# Substitutions in a minibinder against the carrier domain of novobiocin biosynthesis protein H

The target was the carrier domain of novobiocin biosynthesis protein H from *Streptomyces niveus*.

Target sequence: GPRTPAEKVLCDIFRDLFDLVEIDVRSNFFEMGGNSILAVDLIQRAQEAGLTLMPRTVIDHPTIEQLAAIATLEE

Starting binder sequence: MEEILREFRERLEEIAGKNDDLIFLGDMAYGELEDLFKELERRGELSPKVGREIANEVIRKMEKLRDILNAAR

This is the structural model for those sequences.
């Protein structure tokens, strides 16, 4: 499960976007059915929760674990 | 539906301007919307009204993203 506040926030967002109960922080956003349009939603929701994600970051690092680590560093 | 897609592409280009991140994401979104329209059409679920509503919602999201990225600069 999520280990950091950022991972918990992103996990909540992923659950909402994919309408799922459980999310593995190592699951790949695009392999779960994500796409660039849904990535726009992800970035927007992350920003509203205080996490700044760039579009390229989501494309290159598509797991919650990766995104949480990068978002923390980019603050 | 080709007219809706053309208008969508033009609007994405206007939103992106010269922002490389928005250009990149917009190009991907265009292809994804085109694929979505093909699938909805195959299911008998695509109409001009539905297609325009989907495209407009994506446009609104892209505009908000542009504003977020601009404010961060």
């Amino acid at each position: 499960g999520p280990r950091t506040p950022a991972e918990k926030v992103l996990c909540d967002i992923f659950r909402d976007l994919f309408d799922l109960v459980e999310i593995d922080v190592r699951s790949n956003f695009f392999e779960m059915g994500g796409n660039s349009i849904l990535a726009v939603d992800l970035i927007q929701r992350a920003q509203e929760a205080g996490l700044t994600l760039m579009p390229r970051t989501v494309i290159d690092h598509p797991t919650i674990e990766q995104l949480a680590a990068i978002a923390t560093l980019e603050e | 539906m080709e007219e809706i897609l053309r208008e969508f592409r033009e609007r994405l280009e206007e939103i992106a301007g010269k922002n490389d991140d928005l250009i990149f994401l917009g190009d991907m979104a265009y292809g994804e919307l085109e694929d979505l329209f093909k699938e909805l059409e195959r299911r008998g679920e695509l109409s001009p009204k539905v297609g325009r509503e989907i495209a407009n919602e994506v446009i609104r999201k892209m505009e908000k993203l542009r504003d977020i990225l601009n404010a961060a600069r």

All structures, and all judgments of whether binding rose, fell or held steady, were computed rather than measured.

## Design 1: A29W/K61H

In the starting binder, Ala29 on helix 2 made a backbone hydrogen bond with target Ser36, and Lys61 on helix 3 formed a salt bridge with target Asp41. Predicted binding was weaker after these substitutions, and both were dropped. The modelled pose was too uncertain to read contacts from. Histidine is shorter than lysine and mostly neutral, so it probably paired less well with the aspartate, though the bulky tryptophan may also have hurt.

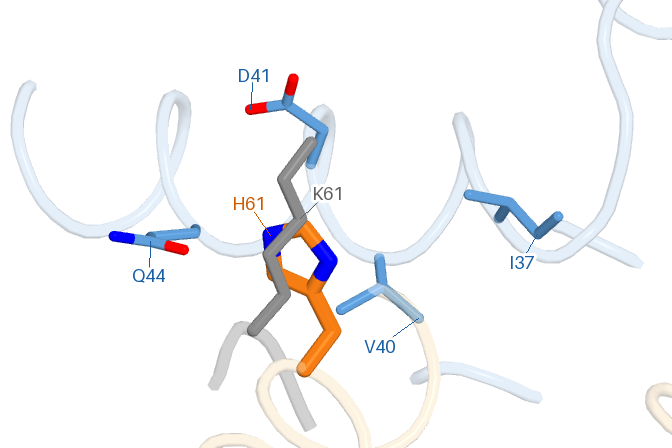
K61H near target Ile37, Val40, Asp41 and Gln44, with the old side chain gray, the new one orange and target residues blue. Here and below, any dashes link polar atoms that lie close in one sampled model; the description keeps to bonds found in a majority of the models.

## Design 2: M28Y/K61W

Aromatic rings replaced binder Met28, which lay against target Ser36 and Ile59, and Lys61, the partner of target Asp41. This design had weaker predicted binding than the start and was set aside. It could not be placed reliably on the target. Tryptophan cannot form a salt bridge, a plausible cost, but its effect was not separated from the tyrosine's.

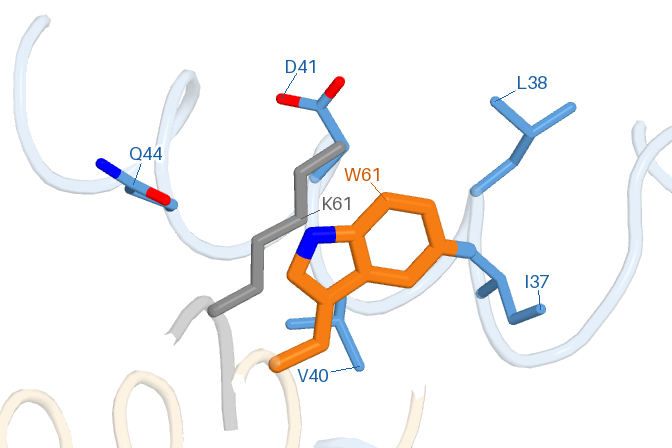
K61W beside target Ile37, Leu38, Val40, Asp41 and Gln44.

## Design 3: F24I/L25N

Binder Phe24 rested on target Arg56, while Leu25 touched target Ser36, Val40 and Pro55. Predicted binding grew stronger, making this the best design so far.

Ile24 still met target Arg56. Asn25 kept the Pro55 contact and hydrogen-bonded to the target backbone at Ser36. Elsewhere, binder Leu65 reached target Pro55, and Lys61 lost its close packing against target Asp41. The new hydrogen bond may have helped, although neither substitution was tested alone.

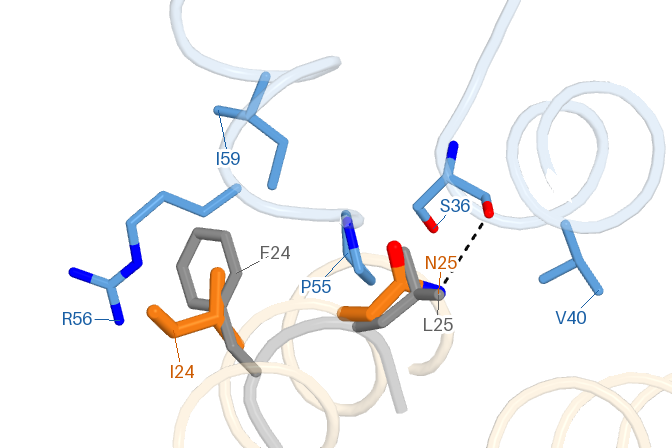
F24I/L25N with target Ser36, Val40, Pro55, Arg56 and Ile59.

## Design 4: N25T/M28R

This design changed the new Asn25, with its hydrogen bond to target Ser36, along with Met28, which touched target Ser36 and Ile59. The result was stronger predicted binding, and both substitutions were carried forward.

Thr25 only grazed target Ser36, Val40 and Pro55, while Arg28 covered the same residues as the methionine. Binder Ile68 picked up target Ile43, and Ala29 lost its hydrogen bond. Arginine's long aliphatic stem could have stood in for methionine, but the contacts did not clearly explain the gain.

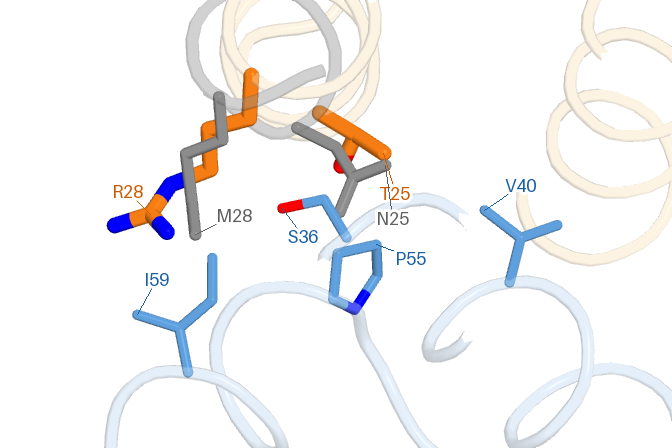
N25T/M28R with target Ser36, Val40, Pro55 and Ile59.

## Design 5: D21L/L65I

Binder Asp21 sat against target Pro55, and Leu65 covered the target's hydrophobic patch of Val40, Ile43 and Pro55. Predicted binding was far weaker, so design 4 remained the best design so far. No dependable pose emerged. Isoleucine branches closer to the backbone than leucine and may have fitted the patch poorly, or position 21 may have needed a polar group.

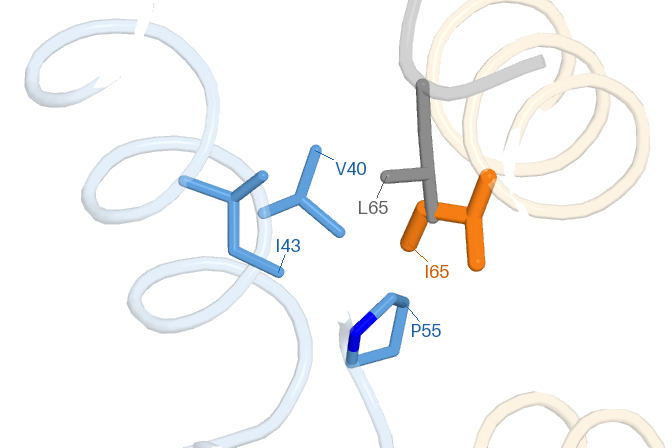
L65I facing target Val40, Ile43 and Pro55.

## Design 6: D21E/L69I

Both binder residues bordered target Pro55: Asp21 from helix 2, and Leu69, which also touched target Met54, from helix 3. The pair strengthened predicted binding and was kept.

Glu21 stayed on target Pro55 and also reached Arg56, hydrogen-bonding to its backbone. Ile69 kept the leucine's partners. Glutamate's extra methylene probably brought an acceptor within range of that backbone, though a better fit at position 69 could have contributed.

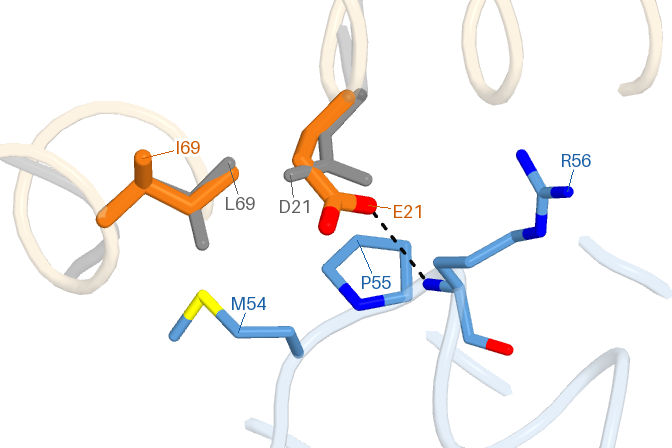
D21E/L69I around target Met54, Pro55 and Arg56.

## Design 7: K61R

Binder Lys61 lay against target Asp41 and formed a salt bridge with it. With arginine there, predicted binding was weaker, and the lysine stayed.

Arg61 kept the salt bridge but not the packing. Binder Ala29 lost contact with target Ile37, and Arg28 traded packing against target Ser36 for a hydrogen bond. Positive charge alone was apparently insufficient, and the slimmer lysine may have fitted better than the broad guanidinium group.

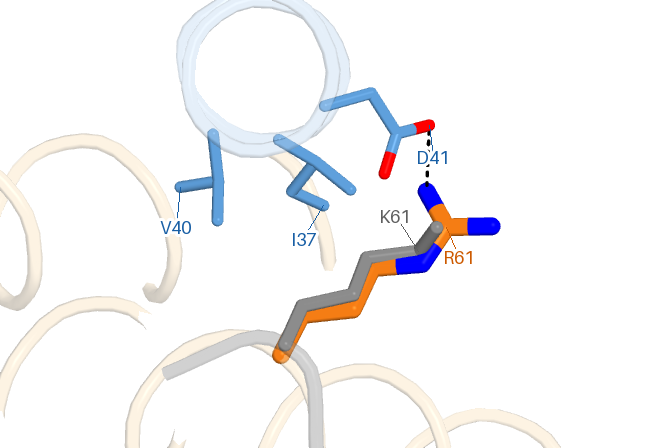
K61R next to target Ile37, Val40 and Asp41.

## Design 8: I24G/M62E/I68Q

In the binder, Ile24 lightly brushed target Arg56 and Ile59, Met62 just reached target Val40, and Ile68 nestled against target Ile43, Gln44 and Gln47. Far weaker predicted binding ruled this combination out.

With no trustworthy pose, each substitution was a suspect. Glycine tends to destabilize helices, glutamate would have put a charge near a hydrophobic valine, and glutamine would have offered less nonpolar surface than isoleucine.

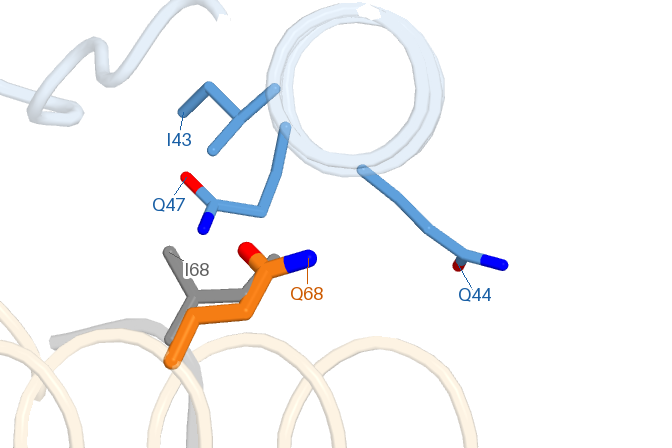
I68Q, laid onto the earlier design's pose, with target Ile43, Gln44 and Gln47.

## Design 9: I24F/A29V/L33V

Along binder helix 2, Ile24 skimmed target Arg56 and Ile59, Ala29 touched target Ile37, and Leu33 made only marginal contact with that same isoleucine. Predicted binding came out stronger, and this replaced design 6 as the best design so far.

The restored Phe24 lay against target Arg56 and Ile59, Val29 contacted target Ser36 and Ile37, and Val33 remained peripheral. Binder Arg28 switched from packing to hydrogen bonding at target Ser36, while Val58 lost touch with target Ile37. The larger side chains at 24 and 29 plausibly filled the interface better, but their shares were not isolated.

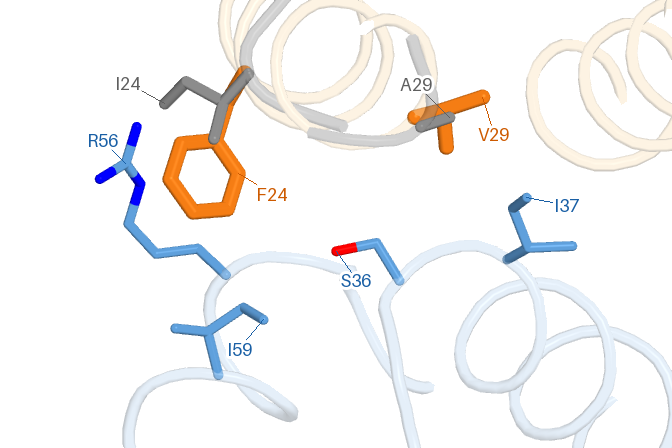
I24F and A29V with target Ser36, Ile37, Arg56 and Ile59.

## Design 10: E21R/F24D

Binder Glu21 touched target Pro55 and hydrogen-bonded to the Arg56 backbone, while Phe24 covered target Arg56 and Ile59. These substitutions made predicted binding much weaker and were discarded. The pose was unreliable, leaving only chemistry as a guide. An arginine side chain cannot accept a backbone hydrogen bond and may have been repelled by target Arg56, while aspartate would have suited target Ile59 poorly.

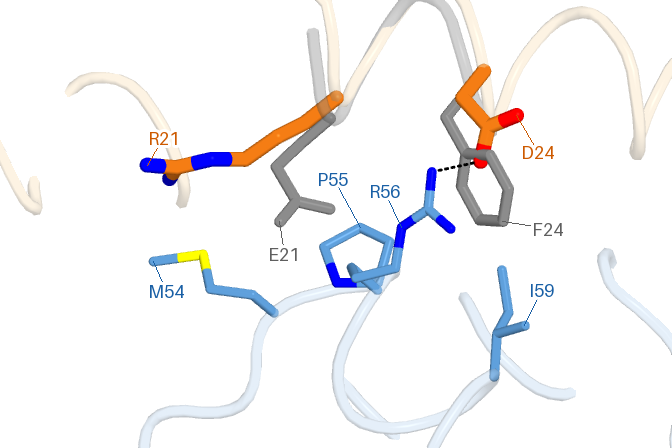
E21R/F24D near target Met54, Pro55, Arg56 and Ile59.

## Design 11: R28I/I68W

Binder Arg28 hydrogen-bonded to target Ser36 and leaned on Ile59, and binder Ile68 sat among target Ile43, Gln44 and Gln47. Compared with design 9, predicted binding was far weaker, so neither substitution was retained.

Ile28 touched only target Ser36, and Trp68 only target Gln47. Binder Leu65 also lost target Ile43, and Ile69 lost target Met54. This suggested that the large indole pushed helix 3 off its seat, although losing the arginine's contacts may have mattered too.

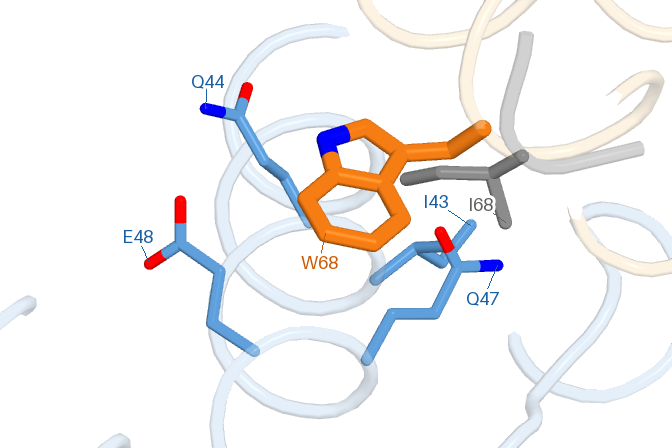
I68W beside target Ile43, Gln44, Gln47 and Glu48.

## Design 12: K64R/L65F

Binder Lys64 had a glancing contact with target Gln44, and Leu65 occupied the patch of target Val40, Ile43 and Pro55. Predicted binding became much weaker, and the pair was rejected.

Arg64 and Phe65 kept the same partners, and binder Glu21 even gained a salt bridge to target Arg56, so the contacts did not account for the drop. Together with design 5, it hinted that the patch preferred leucine's shape, though each design carried a second substitution.

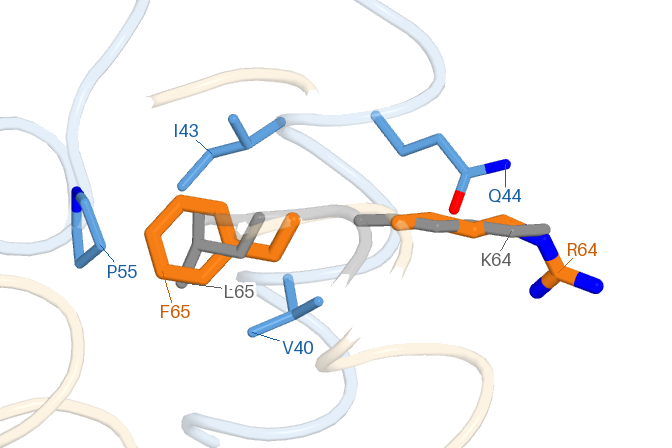
K64R/L65F with target Val40, Ile43, Gln44 and Pro55.

## Design 13: K61N

In the best design so far, Lys61 ran alongside target Ile37 and made its salt bridge to Asp41. Asparagine weakened predicted binding and was not adopted.

Asn61 only brushed target Val40 and Gln44. New packing of binder Glu32 against target Ile37, and of binder Lys64 against target Gln44, did not compensate. The short, neutral amide probably lacked both the reach and the charge that lysine supplied.

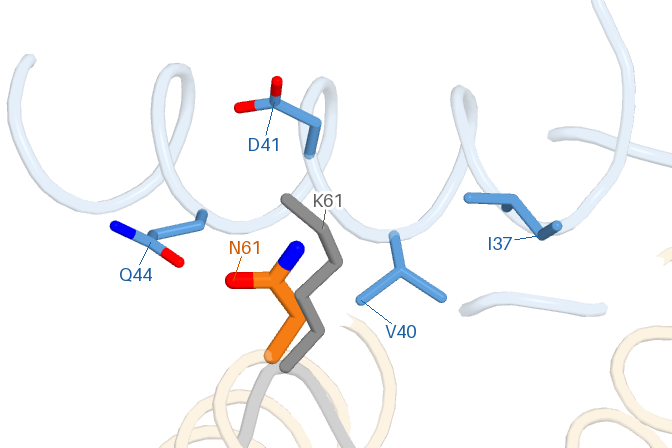
K61N among target Ile37, Val40, Asp41 and Gln44.

## Design 14: F24L

The ring of binder Phe24 lay over target Arg56 and Ile59. Predicted binding was essentially unchanged with leucine, and the phenylalanine stayed. Leu24 made no lasting contact with the target, and binder Arg28 lost its hydrogen bond to target Ser36. Those interactions therefore seemed to contribute little.

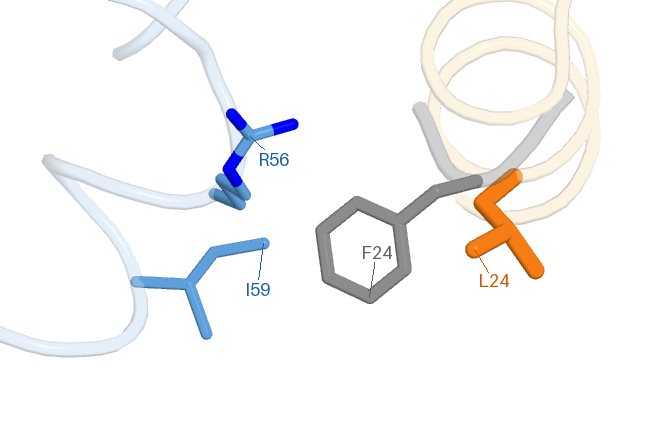
F24L next to target Arg56 and Ile59.

## Design 15: E21Q/P48E

Binder Glu21 contacted target Pro55 and the Arg56 backbone, whereas Pro48 on binder helix 3 had no regular partner on the target. Predicted binding held about level, so design 9 was retained.

Gln21 preserved the backbone hydrogen bond and touched target Pro55 and Arg56, while binder Glu48 stayed out of the interface. Glutamine matches glutamate in length and also accepts hydrogen bonds, suggesting that these properties mattered more than negative charge.

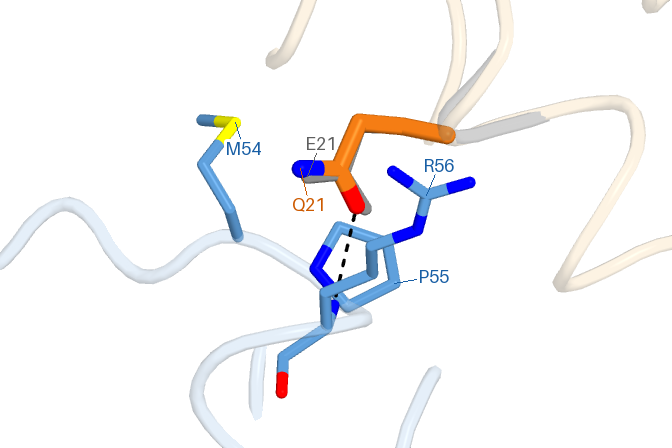
E21Q with target Met54, Pro55 and Arg56.

## Design 16: R73Q

Arg73, in the loop at the binder's C-terminus, had no persistent contact with the target. Glutamine gave stronger predicted binding, and this became the best design so far. Gln73 did not engage the target either, so the contacts offered no explanation. An effect on overall charge or on the end of the helix was possible.

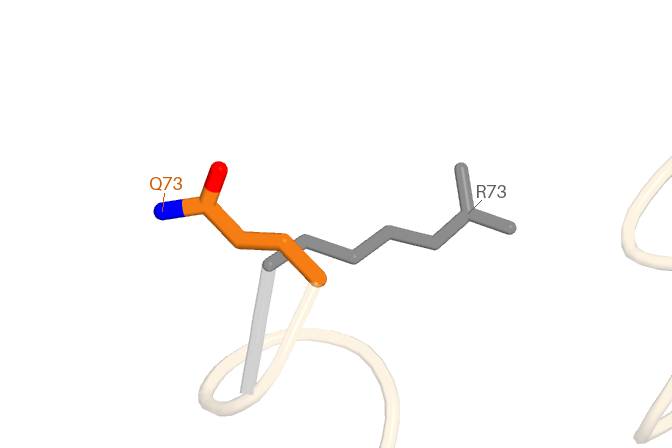
R73Q, with no target residue close enough to be drawn.

## Design 17: R28F/E32H

Binder Arg28 spanned target Ser36 and Ile59. Binder Glu32 lay against target Asn35 and hydrogen-bonded to the Ser36 side chain and the backbone of Ser36 and Ile37. Predicted binding was weaker after the swap, and it was not kept.

Phe28 made a backbone hydrogen bond with target Ser36 but left Ile59. His32 touched target Asn35 and Ile37 without the glutamate's hydrogen bonds, and binder Val29 lost target Ile37. A carboxylate suits the exposed backbone NH groups at the start of a helix, so removing this one was a likely cost, though it was not tested alone.

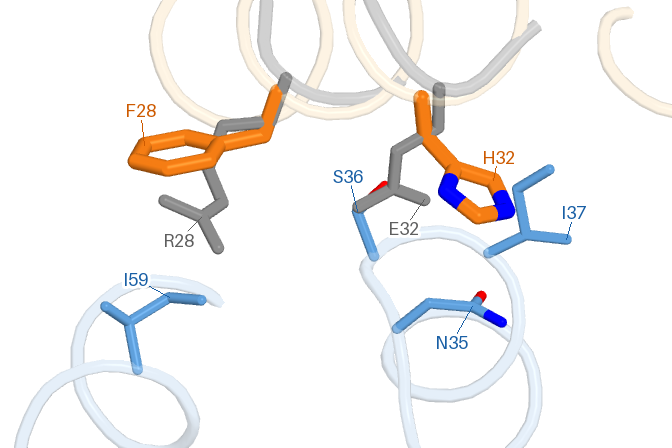
R28F/E32H with target Asn35, Ser36, Ile37 and Ile59.

## What this target wants from a binder

Design 16 was the best overall, with far stronger predicted binding than the start, from which it differed by D21E/L25T/M28R/A29V/L33V/L69I/R73Q.

Final sequence: MEEILREFRERLEEIAGKNDELIFTGDRVYGEVEDLFKELERRGELSPKVGREIANEVIRKMEKLRDIINAAQ

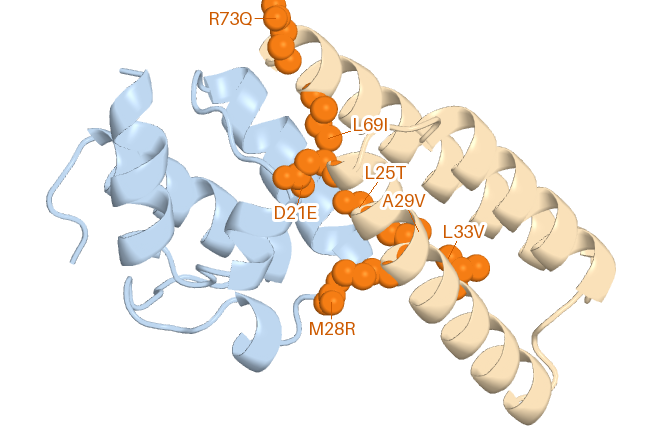
The whole final complex, with the target pale blue, the binder pale orange and side chains that differ from the start as orange spheres.

On binder helix 2, the predictions favored acceptors that reached the target backbone: glutamate or glutamine at 21 for target Arg56, and glutamate at 32 for target Ser36 and Ile37. Between them, the preferred binder had a small threonine at 25, a long arginine at 28 extending to target Ile59, and valine at 29 against target Ile37. Position 24 took phenylalanine or leucine about equally well.

On binder helix 3, they favored lysine at 61 opposite target Asp41, even over arginine. The hydrophobic contacts came from medium-sized aliphatic side chains: Leu65 on target Val40, Ile43 and Pro55, Ile68 on target Ile43, Gln44 and Gln47, and Ile69 on target Met54 and Pro55.

The clearest thing to avoid was replacing binder Lys61. The predictions also disfavored designs with leucine or arginine at 21, glycine or aspartate at 24, aromatics or isoleucine at 28, tryptophan at 29, histidine at 32, glutamate at 62, isoleucine or phenylalanine at 65, and tryptophan or glutamine at 68, although each of these was tried only alongside other substitutions.